Study Questions: An Antibody Against a Ketosteroid Isomerase Homolog

The surface covered here lies on a ketosteroid isomerase homolog from Parafilimonas. It combines helix residues such as Asn26, Pro37, Ala41 and His64, a loop at His34 and Ser35, and a strand at Ala120, Trp121 and Leu122. Much of it is greasy, with polar groups at the edges. The binder is an antibody Fv. In the starting design, its heavy chain (VH) covers the Asn26, Ala41 and strand region, while its light chain (VL) reaches Ile36, Gln63 and His64.

Structures and outcomes alike are computed: a structure prediction model's confidence in the interface stands in for the effect of each sequence change, and nothing was measured. Each variant is compared with the reference, the best design so far. Residues are numbered sequentially along each chain.

Target sequence: MLMAATVNAAFSQNDDKANVLAVERNVADAFSKHSIPTLLAIFTDDATIITPSGQLITKQQLQHRAQPINGLTLSDMQVKIKGNIAIVTGMQTETGKDASGGPYSLKSYFTDVLERKNGAWLITASQATPVQ
Starting design: VH: DVQLQESGPSLVKPSQTLSLTCSVTGDSVSSNLWSWIRKFPGNRLEYMGYVFTGGLRFYNPSLKSRISITRDTSKNQYYLDLNSVTTEDTATYYCANADLEYWGQGTLVTVSA VL: DIVLTQSPATLSVTPGNSVSLSCRASQSIYNNLHWYQQKSHESPRLLIKYVYELESGIPSRFRGRGRGTRFRLSINSVETEDFGMYFCQQDFTTLLTFGGGTKLEIK

Structure prediction before any mutation:
């Protein structure tokens, strides 16, 4: 009894970290491709996103984004699992073109909060802070 | 680049389970969102659902609890199971990626006695 | 469910002429509308995403317009390889839906 419970907890923790990291990697891909099906899949309906410029964006607003970014990459991720909540911190690099058509690159530290719903991990809060 | 290929039986008897496999090359089923779509006689397309990383799944409500979409990352495959089929489930079945940019070639499944 | 209604069901055209195909959504889907071509015995091919963004390798004679609930696909100077079925598809909601299709055939 005790050994079985211990084994289950260990496997659950390893699977949870891998699943959470997979969601984060798919966030980068979804934004780079402006993939609406993937964006709808990775955020909870009540998710809130605070951009590097300080804008508060809801999941519904992401569906209407007119100018997708050209690329988003994530690095240096650390994952903390706390039951049905996961906290991810890391670095993100956003690339794209500004209003004048000039290229830009913006690095930010980010914190994402994920919750487990029906066996899946979804992002419920996201905030990025530009690196000075 | 990304290629998808459906496989499975072409004939299924009513009340049985329709089971199909999608083999993926050029990308990993452990990441991204992977879909099933079917096309009925008469050219009506129906989105059936997807499997996604992180344990997330979506199923078309019109299929209720009859549908299951699963994956095997070691084989780089994902699967469609449709229970309790009737002749109205006769269709060409496609697997596709998240944005429906890459599709398999399609496999016709006929449900008949 | 978001219903996409395509018209006409069949459109006959002589190569060299131009055509326009319609797709109407049962509610606003903003610009979340995509167009596919499907020829006999082939899988659907994505032509245009987000109303007017041509996919790589798609000829510039294909053009999309619209927003909200009314969308059109235009083909200027139709070529023989353009004949086949055309479907619109929305991804504004998690349940993706398709139009009933328009068959483009030689007159």
């Amino acid at each position: 009894m005790l050994m079985a419970a211990t084994v289950n907890a260990a496997f659950s923790q390893n699977d949870d970290k891998a699943n959470v990291l997979a969601v984060e990697r798919n966030v980068a891909d979804a934004f780079s491709k402006h993939s609406i099906p993937t964006l709808l899949a990775i955020f909870t309906d009540d998710a809130t996103i605070i951009t590097p410029s300080g804008q508060l964006i809801t999941k519904q607003q992401l569906q209407h984004r007119a100018q997708p970014i050209n690329g988003l990459t994530l690095s240096d991720m650390q994952v903390k699992i706390k039951g049905n909540i996961a906290i991810v911190t890391g670095m993100q690099t956003e690339t794209g073109k500004d209003a004048s058509g000039g290229p830009y690159s913006l690095k930010s530290y980010f914190t994402d909060v994920l919750e487990r719903k029906n066996g899946a991990w979804l992002i419920t809060a996201s905030q990025a802070t530009p690196v000075q | 680049d990304v290629q998808l290929q459906e496989s499975g039986p072409s004939l299924v008897k009513p009340s049985q389970t329709l089971s199909l496999t999608c083999s993926v090359t050029g990308d990993s089923v452990s990441s991204n969102l992977w879909s099933w779509i079917r096309k009925f006689p008469g050219n009506r397309l129906e989105y059936m659902g997807y499997v996604f990383t992180g344990g997330l799944r979506f199923y078309n409500p019109s299929l209720k609890s009859r549908i299951s979409i699963t994956r095997d990352t070691s084989k780089n495959q994902y699967y469609l199971d449709l229970n309790s089929v009737t002749t109205e489930d006769t269709a060409t079945y496609y697997c596709a990626n998240a944005d429906l940019e890459y599709w398999g070639q399609g496999t016709l499944v006929t449900v008949s006695a | 469910d978001i219903v996409l209604t395509q018209s006409p069901a069949t459109l006959s055209v002589t190569p060299g002429n131009s055509v326009s195909l319609s797709c109407r959504a049962s509610q606003s889907i903003y610009n979340n509308l995509h167009w596919y071509q499907q020829k006999s015995h082939e899988s659907p091919r994505l032509l245009i995403k987000y109303v007017y963004e041509l996919e790589s390798g798609i000829p510039s004679r294909f053009r999309g317009r619209g927003r909200g609930t009314r969308f059109r696909l235009s083909i200027n100077s139709v070529e023989t390889e353009d004949f086949g079925m055309y479907f619109c598809q929305q991804d504004f909601t998690t349940l993706l839906t398709f139009g009933g299709g328009t068959k483009l055939e030689i007159k």

1. Q: Is the interaction with the target likely to be reinforced by VH G54V + VH D99M + VL E53M + VL L95P?
A: No, it is likely undermined, and by a large margin. In the reference, the backbone of VH Gly54 hydrogen-bonds with the backbone of the target's Trp121, and VH Asp99 hydrogen-bonds to the target's Ser35. VL Glu53 and VL Leu95 have no steady contact. The model cannot settle where the four new residues sit, so the contacts do not show which edit does the damage. The reference is unchanged.

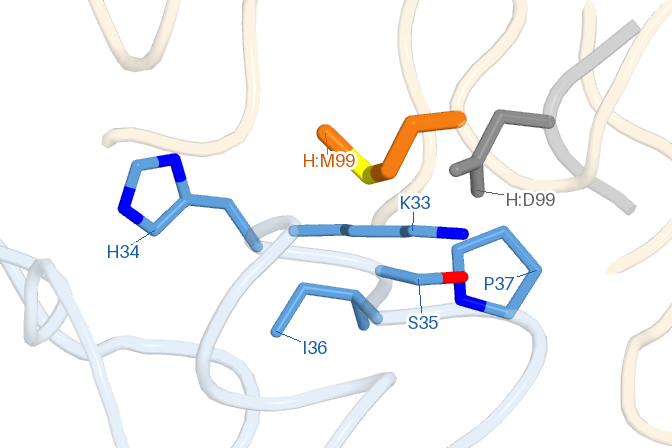
Close-up of VH D99M, with the old side chain gray, the new one orange, and the target's Lys33, His34, Ser35, Ile36 and Pro37 blue. Dashes in these pictures mark polar contacts in a single prediction; some don't hold up in repeat predictions, and the text doesn't count them.

2. Q: Is the VH D99G variant worse at binding the target than the reference?
A: Yes, it is predicted to be much worse. VH Asp99, in CDR-H3, touches the target's Ser35 and hydrogen-bonds to it. Glycine has no side chain to replace that contact, which probably contributes to the fall, although the new placement is too uncertain to read in detail. The reference keeps VH Asp99.

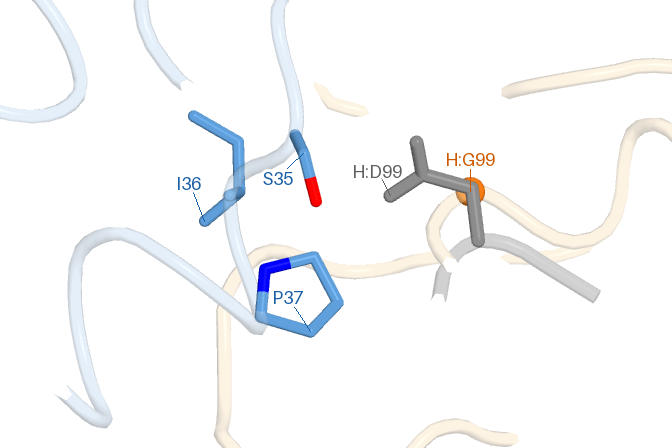
Close-up of VH D99G, with the target's Ser35, Ile36 and Pro37 drawn.

3. Q: Real talk, is VH G54Q bad news for binding?
A: No, good news: predicted binding rises sharply. VH Gly54, in CDR-H2, offers only its backbone to the target's Trp121. VH Gln54 lies against the target's Ala120 and Trp121, and its side chain hydrogen-bonds to the backbone of Trp121. A longer, polar side chain probably suits this strand edge. The gain comes despite lost contacts from VH Asn32 to the target's Asn26, VH Thr53 to Ala22, and VH Leu56 to Ala41. The reference now carries VH G54Q.

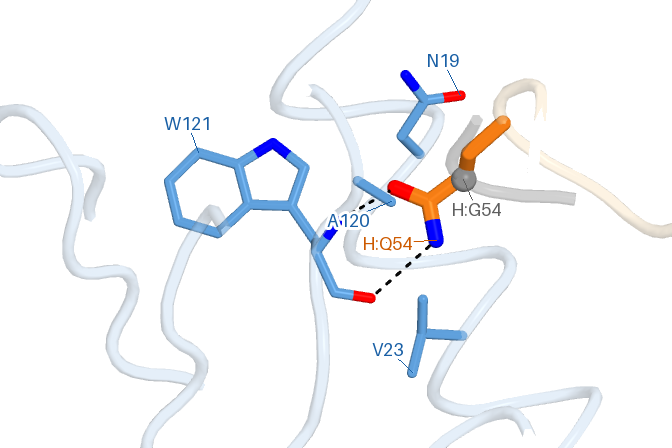
Close-up of VH G54Q, with the target's Asn19, Val23, Ala120 and Trp121 drawn.

4. Q: If it isn't too much trouble, could you let me know whether VH L33F + VH L56R is likely to hurt the interaction with the target?
A: Yes, it likely hurts it badly. VH Leu33 only grazes the target's Pro37, Thr38 and Ala41, while VH Leu56 sits against the target's Ala120 and Leu122. Arginine would bring a positive charge to that greasy patch, a plausible reason for the drop. Neither new side chain is placed reliably, though, and the two edits are not separated. The reference stays put.

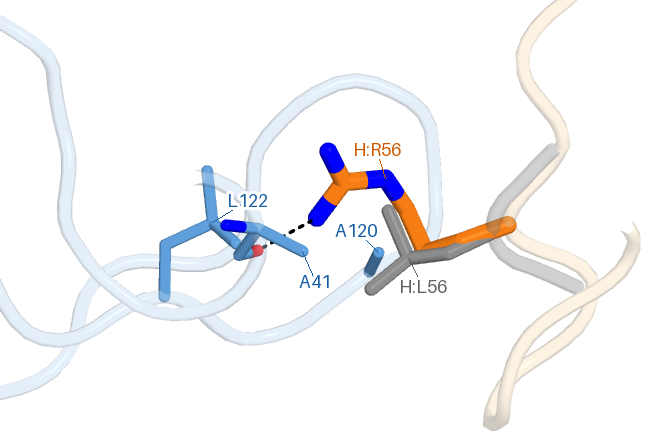
Close-up of VH L56R, with the target's Ala41, Ala120 and Leu122 drawn.

5. Q: Is the interaction with the target likely to be reinforced by VH F52L + VL E53Q + VL F92N + VL T93F?
A: No, it is likely undermined, again by a large margin. VH Phe52 spreads over the target's Asn26, Thr38, Ala41 and Ile42; VH Leu52 keeps only Asn26. That loss of aromatic coverage is a likely contributor. VL Asn92 keeps its backbone hydrogen bond to the target's Gln63 and adds side-chain ones to Gln63 and His64, but VL Asn32 loses its bond to the backbone of Gln63. VL position 53 stays out of contact, and VL position 93 grazes Leu40 either way. None of the four edits is carried forward.

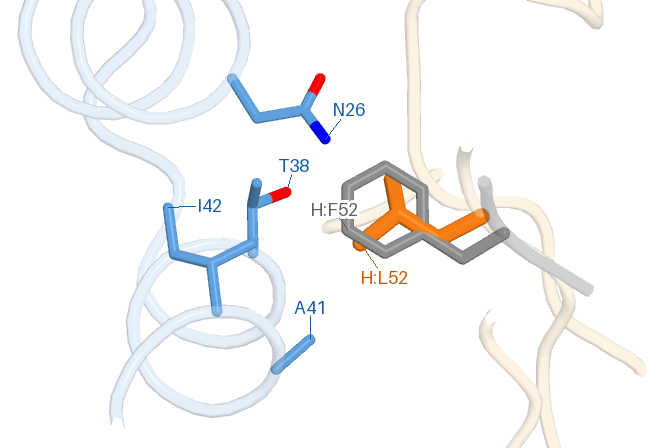
Close-up of VH F52L, with the target's Asn26, Thr38, Ala41 and Ile42 drawn.

6. Q: Is the VH N32G variant worse at binding the target than the reference?
A: No, it is predicted to be equivalent. VH Asn32, in CDR-H1, brushes the target's Asp29 and Lys33; VH Gly32 brushes Asn26 instead. With so little contact at stake, the side chain probably matters little here. VH Leu56 also loses its contact with the target's Leu122, without a visible penalty. The edit is not adopted.

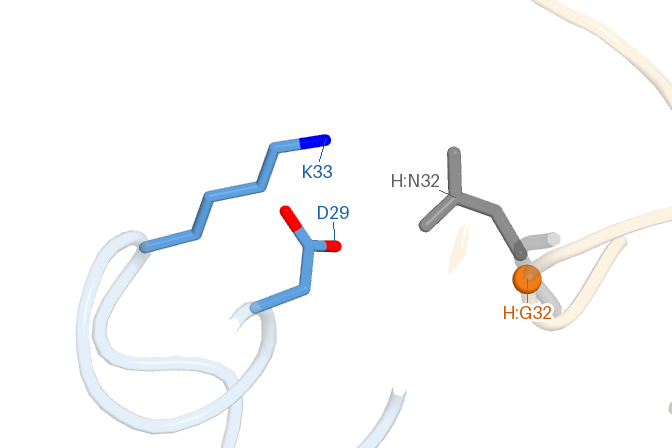
Close-up of VH N32G, with the target's Asp29 and Lys33 drawn.

7. Q: Real talk, is VH S31H bad news for binding?
A: No, it's neutral news: predicted binding holds level. VH Ser31, in CDR-H1, makes only slight contact with the target's Asn26, and so does VH His31. The larger ring finds no new partner, which fits the flat result. The reference keeps VH Ser31.

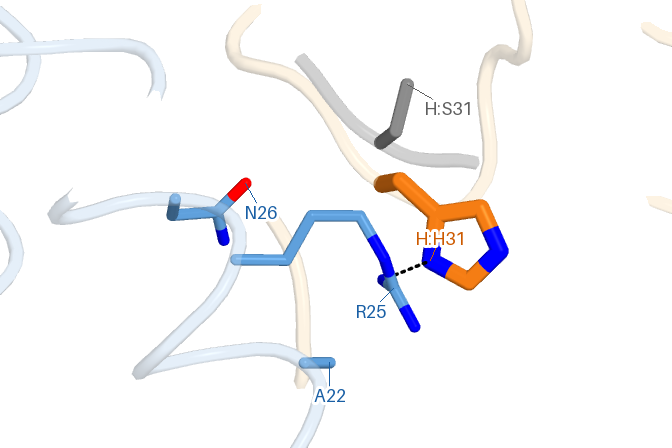
Close-up of VH S31H, with the target's Ala22, Arg25 and Asn26 drawn.

8. Q: If it isn't too much trouble, could you let me know whether VH A98K + VL N32W + VL D91W + VL F92N is likely to hurt the interaction with the target?
A: Yes, it likely hurts it a great deal. VL Asn32 hydrogen-bonds to the backbone of the target's Gln63, VL Asp91 rests on Ile36 and Pro37, and VL Phe92 meets Gln63 through both backbone and side chain. VH Ala98 merely skims Ser35, Pro37 and Thr38. Two bulky tryptophans may crowd this region, but all four new residues are poorly placed and no single edit can be blamed. The reference does not move.

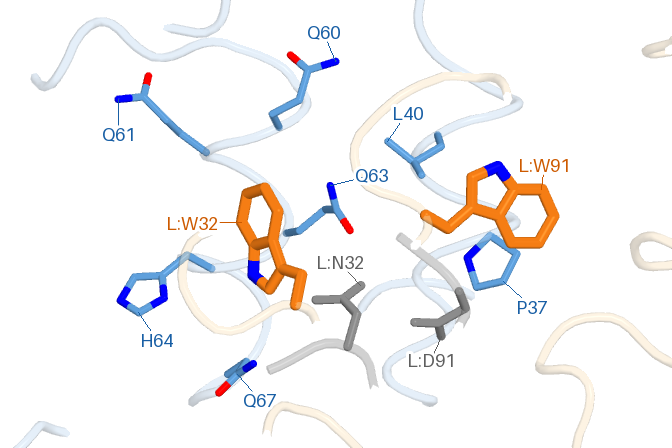
Close-up of VL N32W and VL D91W, with the target's Pro37, Leu40, Gln60, Gln61, Gln63, His64 and Gln67 drawn.

9. Q: Is the interaction with the target likely to be reinforced by VH T53L + VL F92E?
A: Yes, it is likely reinforced. VH Thr53 hardly meets the target's Asn26, whereas VH Leu53 rests firmly against it. VL Glu92 keeps the backbone hydrogen bond to the target's Gln63 and gains a side-chain one to His64. An acidic group plausibly suits that histidine better than a greasy ring. VH Asn32 and VH Leu33 also gain contacts, with Asn26 and Pro37, while VH Leu56 loses Leu122. The edits share the credit, and both join the reference.

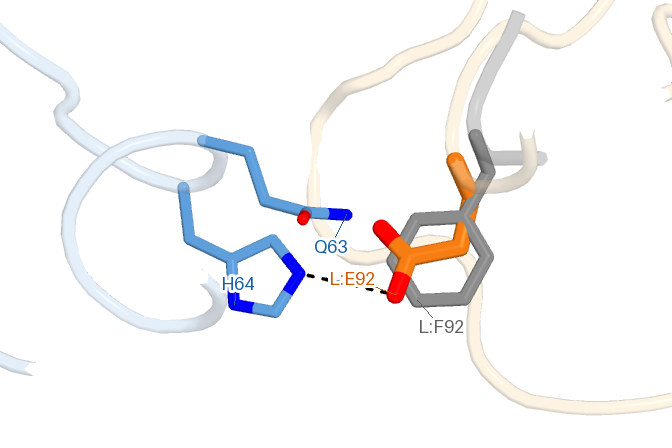
Close-up of VL F92E, with the target's Gln63 and His64 drawn.

10. Q: Is the VH F52M + VL T93W variant worse at binding the target than the reference?
A: Yes, it is predicted to be much worse. VH Phe52 again covers the target's Asn26, Thr38, Ala41 and Ile42, while VL Thr93 only grazes Leu40. Methionine lacks the aromatic ring, which may matter, but the model places neither new residue with confidence and the edits came together. Both are dropped.

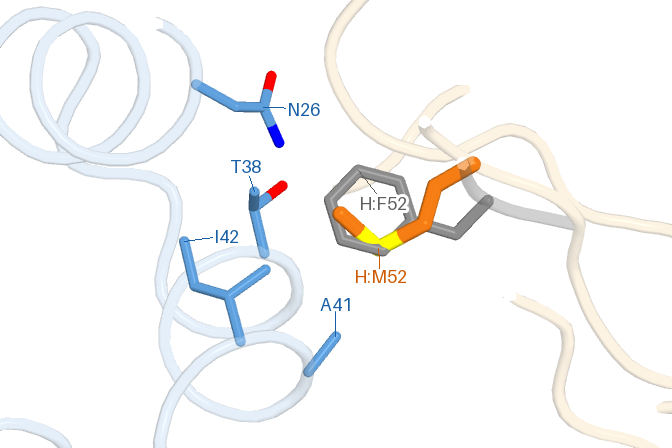
Close-up of VH F52M, with the target's Asn26, Thr38, Ala41 and Ile42 drawn.

11. Q: Real talk, is VH L33F + VH Q54V + VH L56I + VL E92F bad news for binding?
A: Yes, predicted binding suffers. VH Val54 keeps the target's Asn19 but loses Ala120, Trp121 and the hydrogen bond to the Trp121 backbone. VL Phe92 gives up the hydrogen bond to His64, a plausible part of the cost. Some contacts grow: VH Phe33 adds Thr38, and VH Ile56 trades Ala120 for Ala41 and Leu122. The whole binder also shifts on the target, so the blame cannot be divided. The reference remains as it was.

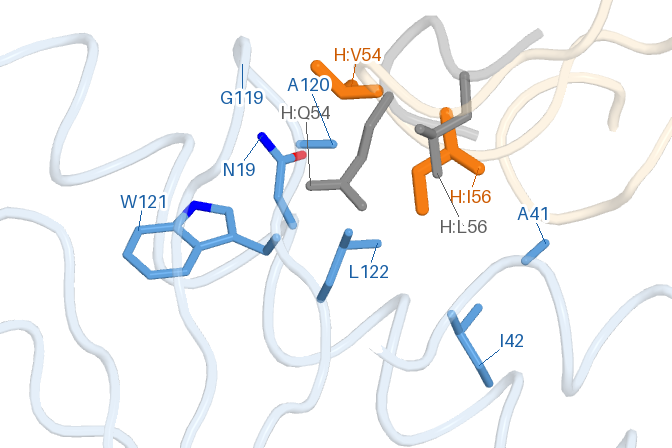
Close-up of VH Q54V and VH L56I, with the target's Asn19, Ala41, Ile42, Gly119, Ala120, Trp121 and Leu122 drawn.

12. Q: If it isn't too much trouble, could you let me know whether VH N32G + VH L53V + VH Q54A + VL D91A is likely to hurt the interaction with the target?
A: No, the interaction probably stays the same. VH Gly32 keeps the backbone hydrogen bond to the target's Asn26. VH Val53 swaps Asn26 for Ala22 and Val23, and VL Ala91 keeps Pro37 but not Ile36. VH Ala54 retains only Asn19, losing the hydrogen bond to Trp121. The contacts do not explain why that loss goes unpunished; gains elsewhere, such as VH Leu56 on Leu122, may offset it. None of these edits is adopted.

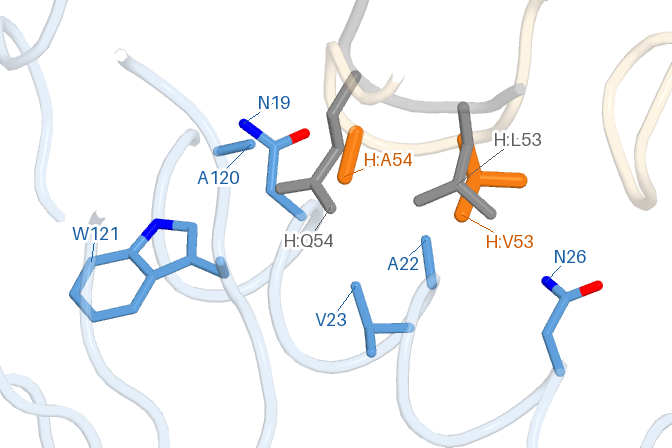
Close-up of VH Q54A and VH L53V, with the target's Asn19, Ala22, Val23, Asn26, Ala120 and Trp121 drawn.

13. Q: Is the interaction with the target likely to be reinforced by VH Y50R + VL T93A?
A: No, it is likely undermined, and heavily. VH Tyr50 makes light contact with the target's Ala41, and VL Thr93 with Leu40; both contacts vanish. VL Glu92 even gains a hydrogen bond to Gln63. Such small losses do not account for so large a fall, and the pair is not separated. The reference keeps VH Tyr50 and VL Thr93.

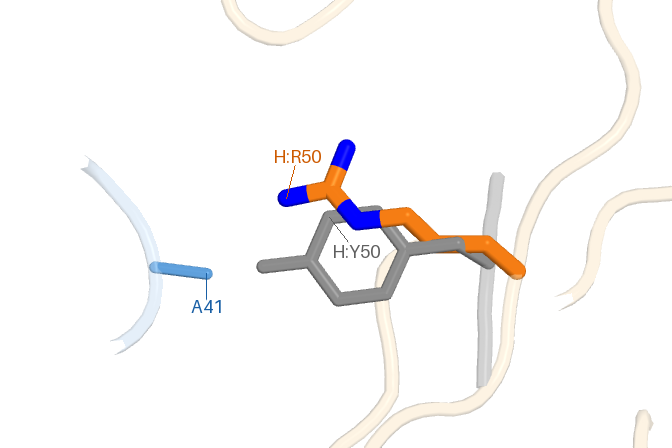
Close-up of VH Y50R, with the target's Ala41 drawn.

14. Q: Is the VH S30A + VH N32G + VH D99M + VL E53Q variant worse at binding the target than the reference?
A: No, it is predicted to be better. VH Asp99 holds the target's Ser35 with a hydrogen bond; VH Met99 gives that up but lies across Lys33, His34 and Ser35. Its long, flexible side chain probably makes up for the lost bond. VH Gly32 keeps the backbone hydrogen bond to Asn26, and VH position 30 and VL position 53 touch nothing steadily before or after. The gain belongs to the group, and all four edits enter the reference.

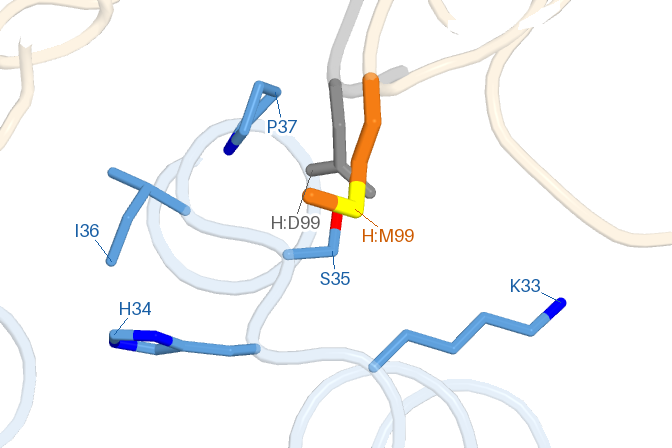
Close-up of VH D99M, with the target's Lys33, His34, Ser35, Ile36 and Pro37 drawn.

The overall best is this latest reference, predicted to be far better than the starting design. It carries VH S30A, N32G, T53L, G54Q and D99M, with VL E53Q and F92E.

Final design: VH: DVQLQESGPSLVKPSQTLSLTCSVTGDSVASGLWSWIRKFPGNRLEYMGYVFLQGLRFYNPSLKSRISITRDTSKNQYYLDLNSVTTEDTATYYCANAMLEYWGQGTLVTVSA VL: DIVLTQSPATLSVTPGNSVSLSCRASQSIYNNLHWYQQKSHESPRLLIKYVYQLESGIPSRFRGRGRGTRFRLSINSVETEDFGMYFCQQDETTLLTFGGGTKLEIK

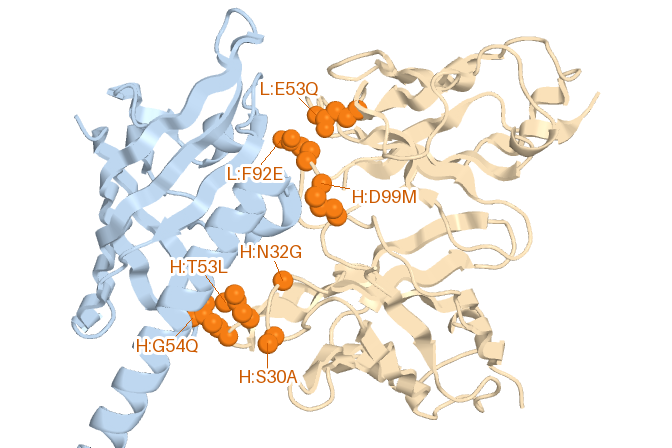
The whole final complex, with the target pale blue, the binder pale orange, and the side chains that differ from the start shown as orange spheres.

Q: What does this target want from a binder?
A: The predictions favor a broad aromatic at VH 52, where Phe covers Asn26, Thr38, Ala41 and Ile42; Leu and Met both appear in much weaker variants, though never alone. At VH 54, Gln clearly beats Gly by itself. Val fares poorly in two groups, yet Ala holds level in another, so the Trp121 hydrogen bond looks helpful rather than proven essential. VH 53 suits a greasy side chain near Ala22, Val23 and Asn26.

At VH 99, the side chain should reach the Ser35 loop. Gly alone is costly, while Met belongs to one improved group and one failed one. At VL 92, Glu pairs well with His64, though its benefit was never isolated. VH 32 tolerates Gly.

It seems wise to avoid charge at VH 56 beside Ala120 and Leu122, and at VH 50 near Ala41, and to avoid Trp at VL 32 and VL 91. Each of these cautions rests on edits made together. VL Tyr30 and VL Tyr50, which meet His64 and the His34 to Ile36 stretch, were never varied, so their importance remains open.